# Mutating a minibinder against protoporphyrinogen oxidase

The target was protoporphyrinogen oxidase from Bacillales.

Target sequence: MVQLHLEVLERCSKETEDTITAESNAFASTPIHYLKDNQGEFIYVECTQFNDIRIDAVALEFDDAFNLYTALFGLKLQKKHGEVIRQYLKDNVKSALGSSSAAFSGQEGLWELNIAVDCIEGFHEKMTLTEVCEMLYQFVAQLITTVEK

Starting binder sequence: MTEEEAREIAEEFVKEVEEEAKKANSRQRRFLPRRLLSYFKKKNPEASKYRPILQWIFDEIQKRLQ

Here is the predicted structure of the unmutated complex.
Amino acid sequence: MVQLHLEVLERCSKETEDTITAESNAFASTPIHYLKDNQGEFIYVECTQFNDIRIDAVALEFDDAFNLYTALFGLKLQKKHGEVIRQYLKDNVKSALGSSSAAFSGQEGLWELNIAVDCIEGFHEKMTLTEVCEMLYQFVAQLITTVEK
Amino acid sequence: MTEEEAREIAEEFVKEVEEEAKKANSRQRRFLPRRLLSYFKKKNPEASKYRPILQWIFDEIQKRLQ
């Protein structure tokens, strides 16, 4: 099990995308349920260890259309891997409405992933922000391994 | 409201927001599918009762951003 050190934790407004507060590392121990309690916010996370799995930042938020905890991030893989990526999401994210998507950004040269973390095995609402990021890290690391096979 | 009526509303919505979506910068594009879906739900609560239509909107916006 990887242990992550979250270097940036920012509470941000969904409406403006502006930072409300840059939180200290102690905020990493906050339960993910914070997002459900504060649906006008998302939490922006930076972690240098994310580079090992080809992502540089994660946004965590609660989606009010499908009532899901979601992670939004860019994955630095070539466009040609789209079929493998979409199949991986189909196989490893519980089938629920709005639970996953992948769209290639030609401008940025990356995949925009949007994943309901509560549809990944191991999730519970008492998990801390760190624990959710660790679960997501493992999920993406497995995807990278699958693509590289 | 019938499901067919809700579908027509969803199709018109996606058409209306497509031009705005094409103008989105890379940072905005990351959030846009979830933000537009939330906006659709607030604007069209009766159509939003048809959950497969919400899924269609979510998927379609992402296709048009590619």
């Amino acid at each position: 099990m990887v242990q992550l050190h979250l270097e940036v934790l920012e509470r941000c407004s969904k409406e403006t995308e502006d930072t409300i507060t840059a939180e200290s590392n102690a905020f990493a121990s906050t339960p993910i349920h914070y997002l459900k309690d504060n649906q006008g916010e998302f939490i922006y996370v930076e972690c240098t260890q994310f580079n090992d799995i080809r992502i540089d930042a994660v946004a965590l938020e609660f989606d009010d259309a499908f009532n899901l905890y979601t992670a939004l991030f860019g994955l630095k893989l070539q466009k040609k891997h789209g079929e493998v990526i979409r199949q991986y999401l189909k196989d490893n994210v519980k089938s629920a409405l709005g639970s996953s998507s992948a769209a290639f950004s030609g401008q940025e040269g990356l995949w925009e992933l949007n994943i309901a973390v509560d549809c990944i095995e191991g999730f519970h609402e008492k998990m801390t922000l760190t624990e959710v990021c660790e679960m997501l890290y493992q999920f993406v690391a497995q995807l990278i391994t699958t693509v590289e096979k | 409201m019938t499901e067919e009526e809700a579908r027509e509303i969803a199709e018109e919505f996606v058409k209306e927001v497509e031009e705005e979506a094409k103008k989105a910068n890379s940072r905005q594009r990351r959030f846009l599918p979830r933000r537009l879906l939330s906006y659709f739900k607030k604007k069209n609560p009766e159509a939003s009762k048809y959950r497969p239509i919400l899924q269609w909107i979510f998927d379609e916006i992402q296709k048009r951003l590619q």

Every structure and every effect on binding described here came from computational prediction, and none was measured.

## Trial 1: Q55D

The predicted binding outlook for Q55D was strongly negative, so the starting design remained the reference, the best design so far. Gln55, on binder helix 4, packed against the target's Leu97 and hydrogen-bonded to its Gly98 backbone. Aspartate kept both contacts, leaving the loss unexplained, although a negative charge may be costly beside a leucine.

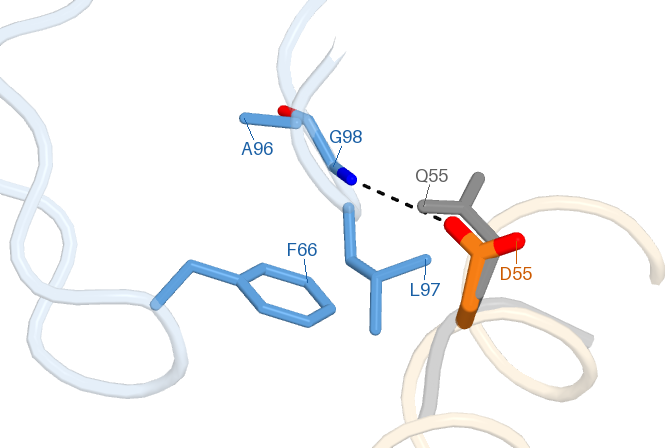
Q55D near target Leu97 and Gly98, with the old side chain gray, the new one orange and target residues blue. Dashes in these pictures mark polar contacts in a single prediction; a bond that most other predictions lack is treated as absent in the text.

## Trial 2: R30E

Applied to the reference, R30E was predicted to be highly detrimental to binding and was dropped. Arg30, on binder helix 2, lay against the target's Leu72 and Phe73 and formed a salt bridge with its Glu112. The mutant could not be placed on the target with confidence. Repulsion between the new glutamate and Glu112 was a plausible cause.

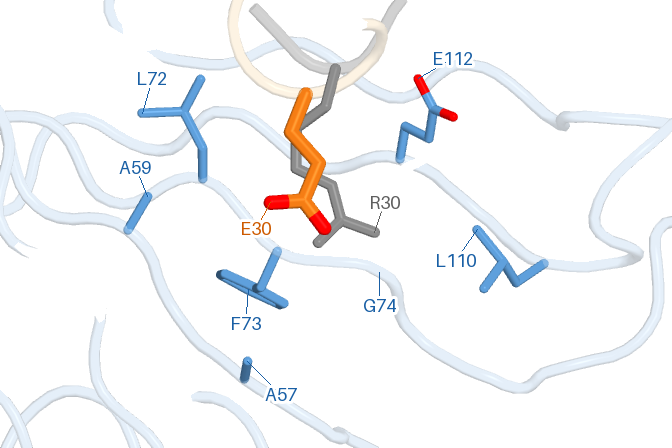
R30E with target Leu72, Phe73 and Glu112.

## Trial 3: F31M

On this prediction, F31M would weaken binding, so it was not kept. Phe31, on helix 2, sat on a hydrophobic patch formed by the target's Phe42, Ala59 and Leu72. Methionine reached the same residues, but its flexible chain may have covered them less well than a flat ring.

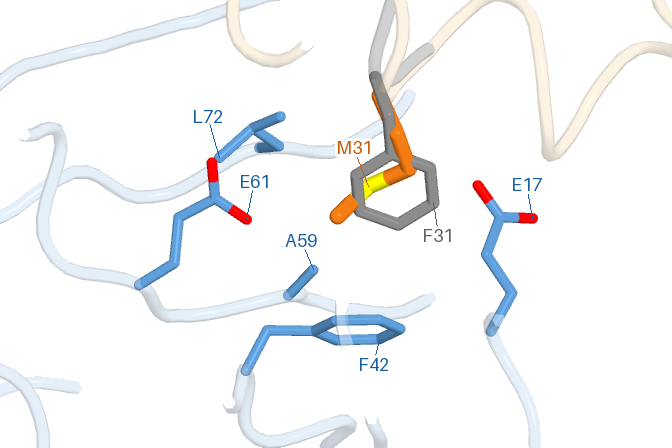
F31M with target Phe42, Ala59 and Leu72.

## Trial 4: Y39K

The prediction placed Y39K above the reference, and the mutant became the new reference. Neither tyrosine nor lysine at this helix 2 position made steady contact with the target, so the contacts offered no explanation.

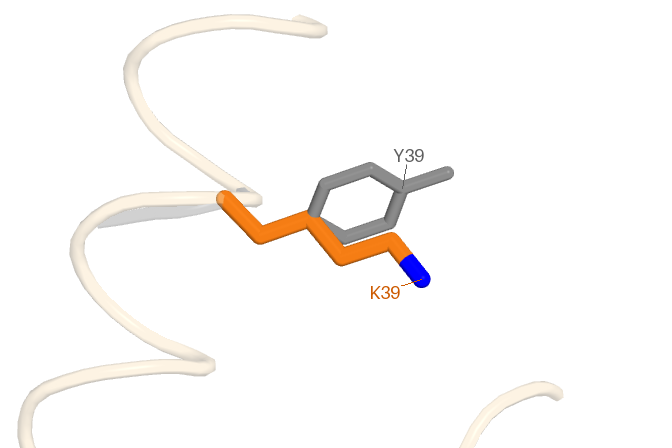
Y39K, with no target residue close enough to draw.

## Trial 5: F58Y

Under F58Y, the interface was expected to become much weaker, and the mutation was discarded. Phe58, on helix 4, packed against the target's Gly98, Ser101 and Asn114. Tyrosine hydrogen-bonded to the latter two but packed only on Ser101. Other contacts also disappeared, including a salt bridge from binder Arg27 to target Glu17. Accommodating the hydroxyl may have cost more than its hydrogen bonds returned.

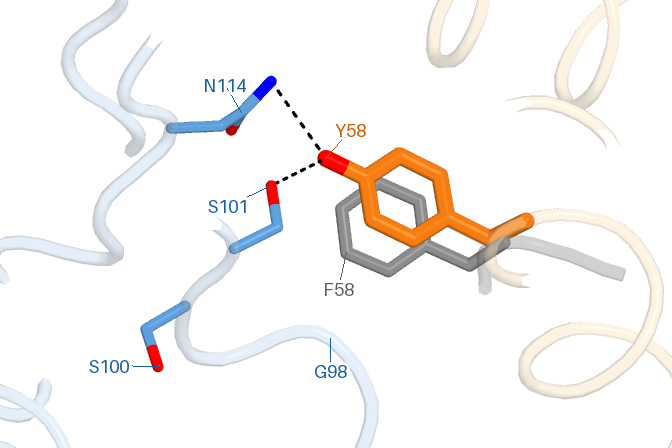
F58Y with target Gly98, Ser101 and Asn114.

## Trial 6: I57V

Relative to the reference, I57V was predicted to bind about the same and was not adopted. Neither side chain at this helix 4 position touched the target steadily. The binder's Leu54 and Phe58 gained packing on the target's Ala65 and Phe66, respectively, without evident benefit.

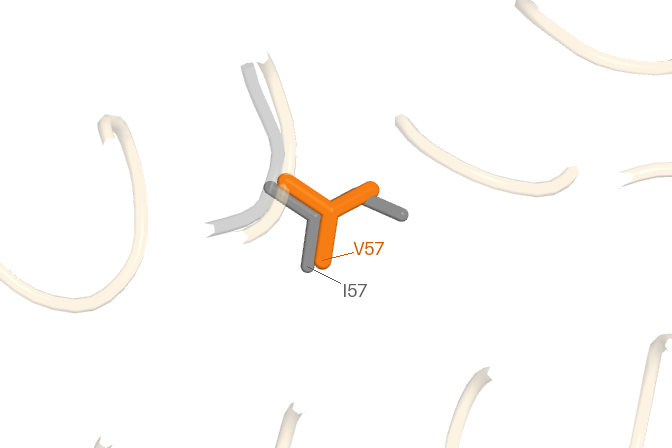
I57V, with no target residue within drawing range.

## Trial 7: L37A

The computed outlook for L37A was roughly neutral, and the reference stood. Leu37, on helix 2, rested on the target's loop residues Ala65 and Phe66, which alanine only grazed. Binder Lys41 gained a hydrogen bond to the Ala65 backbone, and Phe58 replaced binder Arg51 against Phe66. These shifts may have offset both the lost packing and a lost Arg27 salt bridge.

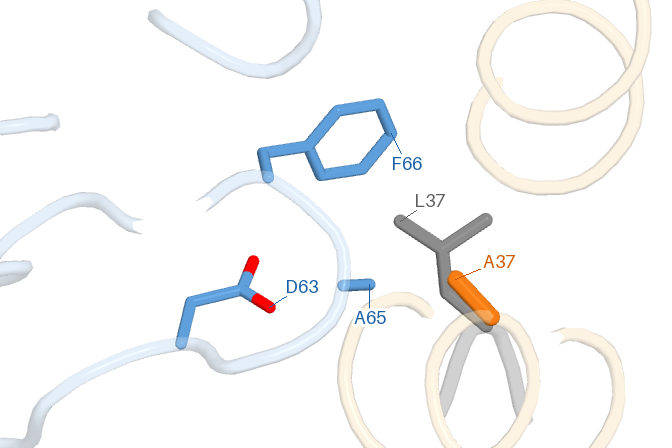
L37A with target Ala65 and Phe66.

## Trial 8: R30N

In this binder, R30N was predicted to harm binding severely and was rejected. The reference's Arg30 formed salt bridges with both Asp56 and Glu112 of the target. Asparagine hydrogen-bonded to the target's Leu113 backbone but lost both bridges and the packing on Phe73. A short, neutral side chain seemed ill suited to this acidic site.

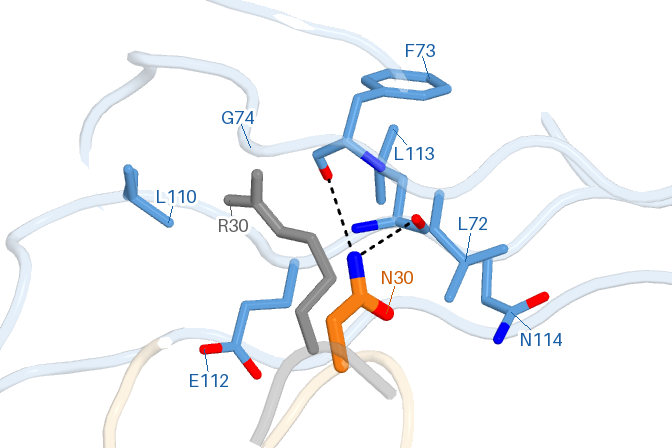
R30N with target Leu72, Phe73, Glu112 and Leu113.

## Trial 9: Q62V

By the prediction, Q62V would strengthen binding, and it was carried forward alongside Y39K. Gln62, on helix 4, had hydrogen-bonded to the target's Ser101, whereas valine packed against it. Binder Gln66 also gained a hydrogen bond to target Arg86, while binder Arg34 came off target Thr70. Compact packing against the target's strand, or the new Gln66 bond, may have supplied the gain.

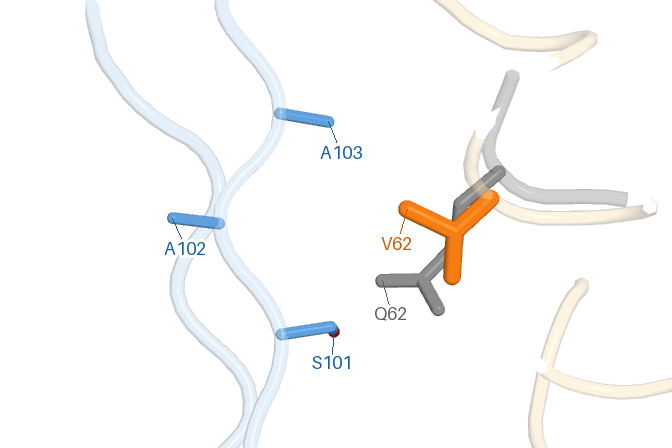
Q62V with target Ser101, Ala102 and Ala103.

## Trial 10: F58Y

With Val62 now present, F58Y ranked below the reference in predicted binding and was set aside. Tyrosine again traded packing on the target's Gly98 for hydrogen bonds to its Ser101 and Asn114, and binder Val62 lost its hold on Ser101. The loss was smaller than before, but both trials suggested that added hydrogen bonds need not repay disturbed packing.

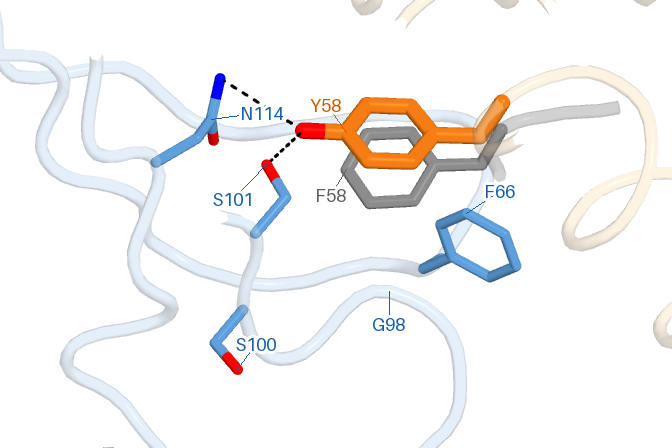
F58Y with target Gly98, Ser101 and Asn114.

## Trial 11: K39Y, V62M and L65F

Under K39Y, V62M and L65F together, the modelled interface became much weaker, and none was retained. Met62 extended beyond the target's Ser101 to its Ala102, Ala103 and Asn114, but binder Gln66 lost its bond to target Arg86. Binder positions 39 and 65 had no steady target contact before or after. The set reversed one earlier gain and overwrote another, so no single mutation could be blamed.

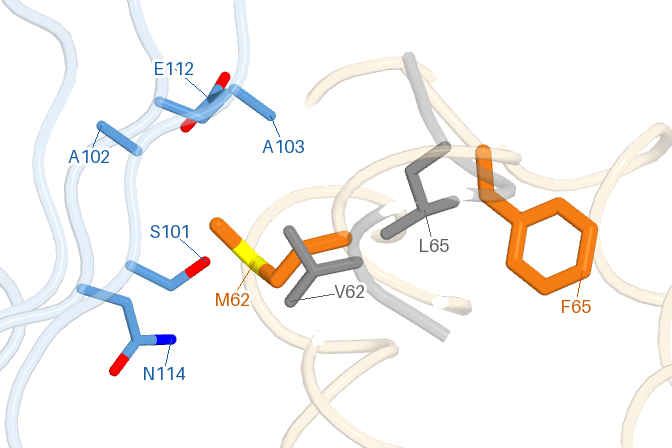
V62M and L65F with target Ser101, Ala102, Ala103 and Asn114.

## Trial 12: R30H

Compared with the reference, R30H was expected to bind far worse and was dropped. Histidine touched the target's Phe73 and Glu112 but lost Leu72 and both salt bridges, probably because it is shorter than arginine and mostly uncharged. Binder Arg29 paired with Glu112 instead, without rescuing the design.

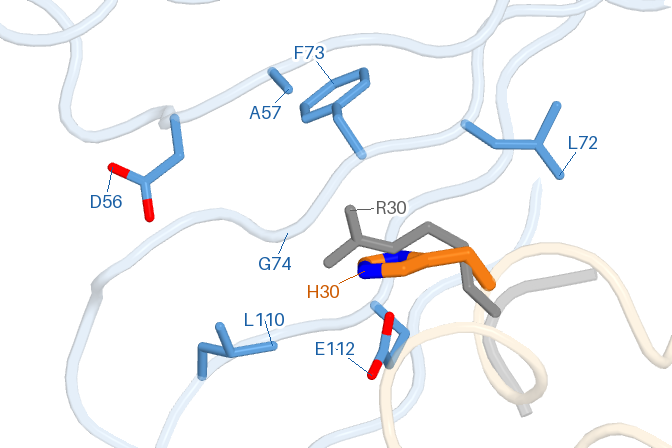
R30H with target Asp56, Leu72, Phe73 and Glu112.

## Trial 13: A21I, L37A and P52E

The predicted outlook for A21I, L37A and P52E was positive, and all three joined the reference. Position 21, on binder helix 1, had no steady target contact either way. Ala37 again gave up most of leucine's packing, while Glu52, on helix 4, brushed the target's Leu97, which proline had not steadily touched. Binder Lys41 gained packing and a hydrogen bond with target Ala65, and binder Arg34 returned to Thr70.

L37A alone had been neutral in an earlier background, and the other mutations were never tried separately. The source of the gain therefore stayed unresolved.

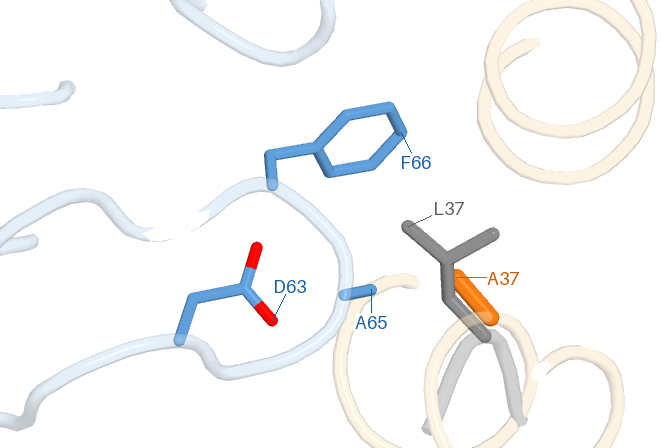
L37A with target Asp63, Ala65 and Phe66.

## Trial 14: R30W, F31I and K42Y

Applied together, R30W, F31I and K42Y were predicted to be very damaging to binding and were discarded. Trp30 spread over the target's Ala57, Leu72, Phe73 and Gly74 but could form no salt bridges. Ile31 kept target Leu72 and touched Glu17 while losing Phe42 and Ala59. Tyr42, also on binder helix 2, gave up lysine's salt bridge to target Asp64. Any of these losses could have contributed.

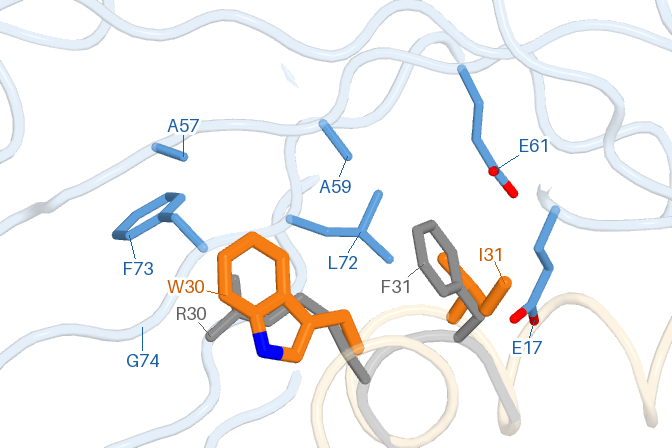
R30W and F31I with target Ala57, Ala59, Leu72 and Phe73.

## Trial 15: R30K

On this prediction, R30K would make binding weaker, so arginine stayed. Lysine packed only on the target's Glu112, losing Leu72, Phile73's ring and both salt bridges. It cost less than the other replacements here, suggesting that positive charge helped but that arginine's reach and broad guanidinium group also mattered.

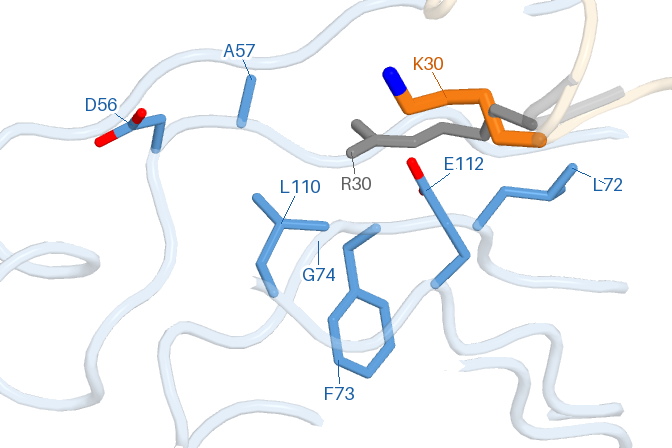
R30K with target Asp56, Leu72, Phe73 and Glu112.

## Trial 16: R35I

The calculation put R35I far below the reference, and it was not kept. Arg35, on helix 2, formed a salt bridge with the target's Glu61 and packed against its Lys14 despite their like charges. Isoleucine made no steady contact. Binder Arg34 took up Glu61 but lost its hydrogen bond to the target's Gly98 backbone, so one arginine apparently could not fill both roles.

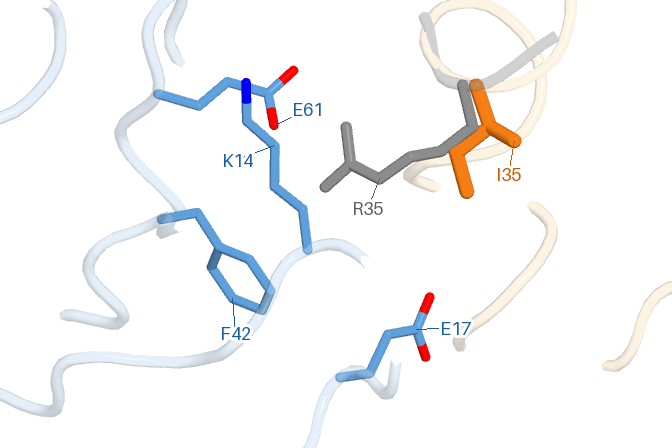
R35I with target Lys14 and Glu61.

## Trial 17: Q28L, F31S and Q55M

With Q28L, F31S and Q55M, the interface was predicted to weaken greatly, and the set was rejected. Leu28, on helix 2, only skimmed the target's Glu17, as glutamine had. Ser31 largely vacated the hydrophobic patch. Met55 packed on the target's Phe66, Leu97 and Gly98 but lost the backbone hydrogen bond, and binder Arg27 let go of Glu17. Losing the Phe31 ring was a plausible contributor given F31M, though its share could not be isolated.

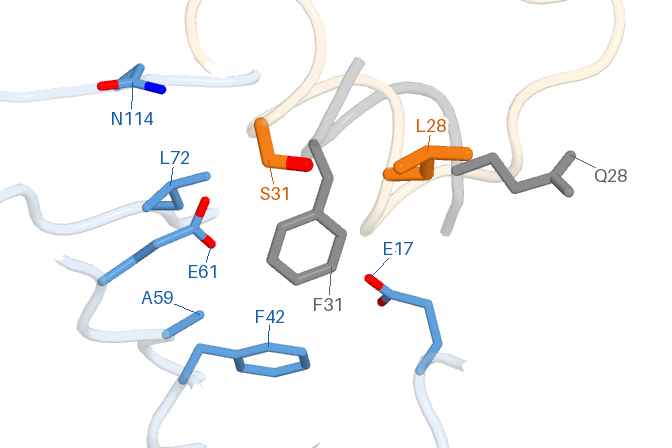
F31S and Q28L with target Glu17, Phe42, Ala59 and Leu72.

## Trial 18: R27K

Relative to the reference, R27K was predicted to bind about equally well and was not adopted. Arg27, on helix 2, made a salt bridge and a backbone hydrogen bond with the target's Glu17, which lysine scarcely reached. Binder Arg51 gained a hydrogen bond to the target's Ala65 backbone. Either that compensated, or the Glu17 pairing contributed little.

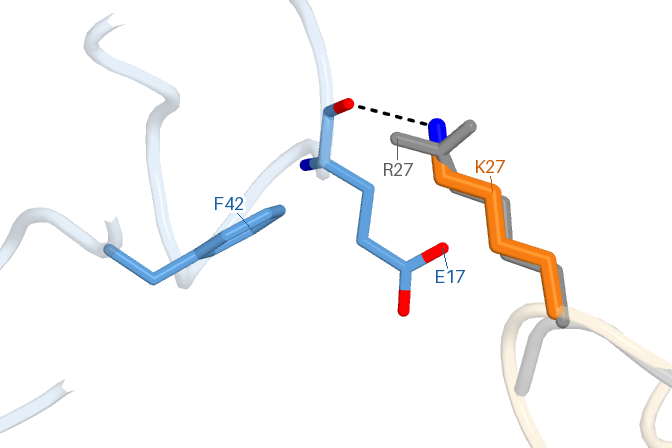
R27K with target Glu17 and Phe42.

## The final design

The best design came from trial 13 and carried A21I, L37A, Y39K, P52E and Q62V. Its interface was modelled with confidence, and its predicted binding was far better than that of the starting design.

Final binder sequence: MTEEEAREIAEEFVKEVEEEIKKANSRQRRFLPRRLASKFKKKNPEASKYREILQWIFDEIVKRLQ

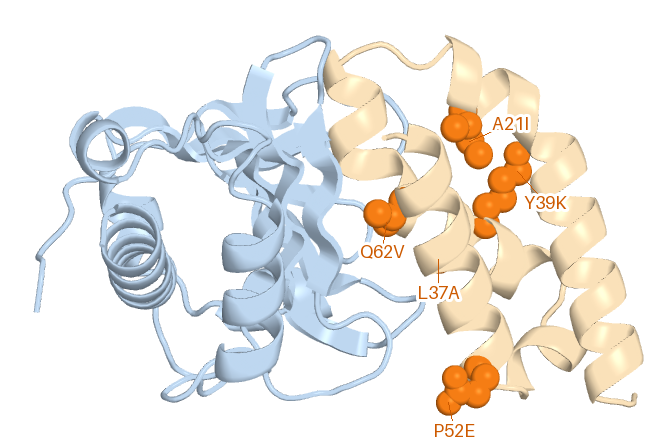
The final complex, with the target pale blue, the binder pale orange and side chains that differ from the start as orange spheres.

## What the target wants from a binder

On binder helix 2, the predictions favored arginine at position 30, pairing with the target's Asp56 and Glu112, and at position 35, pairing with its Glu61. They favored phenylalanine at 31, covering the target's Phe42, Ala59 and Leu72. Binder Arg34 also made extensive contact, notably with target Asp63 and Asn114, but was never mutated.

On helix 4, they favored glutamine over aspartate at 55, beside the target's Leu97 and Gly98. Next to target Ser101, they preferred phenylalanine to tyrosine at 58 and valine to glutamine at 62. Positions 27, 37 and 57 tolerated the replacements tried, and lysine was preferred at 39 for reasons the contacts did not reveal.

The predictions argued against replacing Arg30, even with lysine, stripping the charge from Arg35, giving up the Phe31 ring, placing an acid at 55, or adding a hydroxyl to Phe58.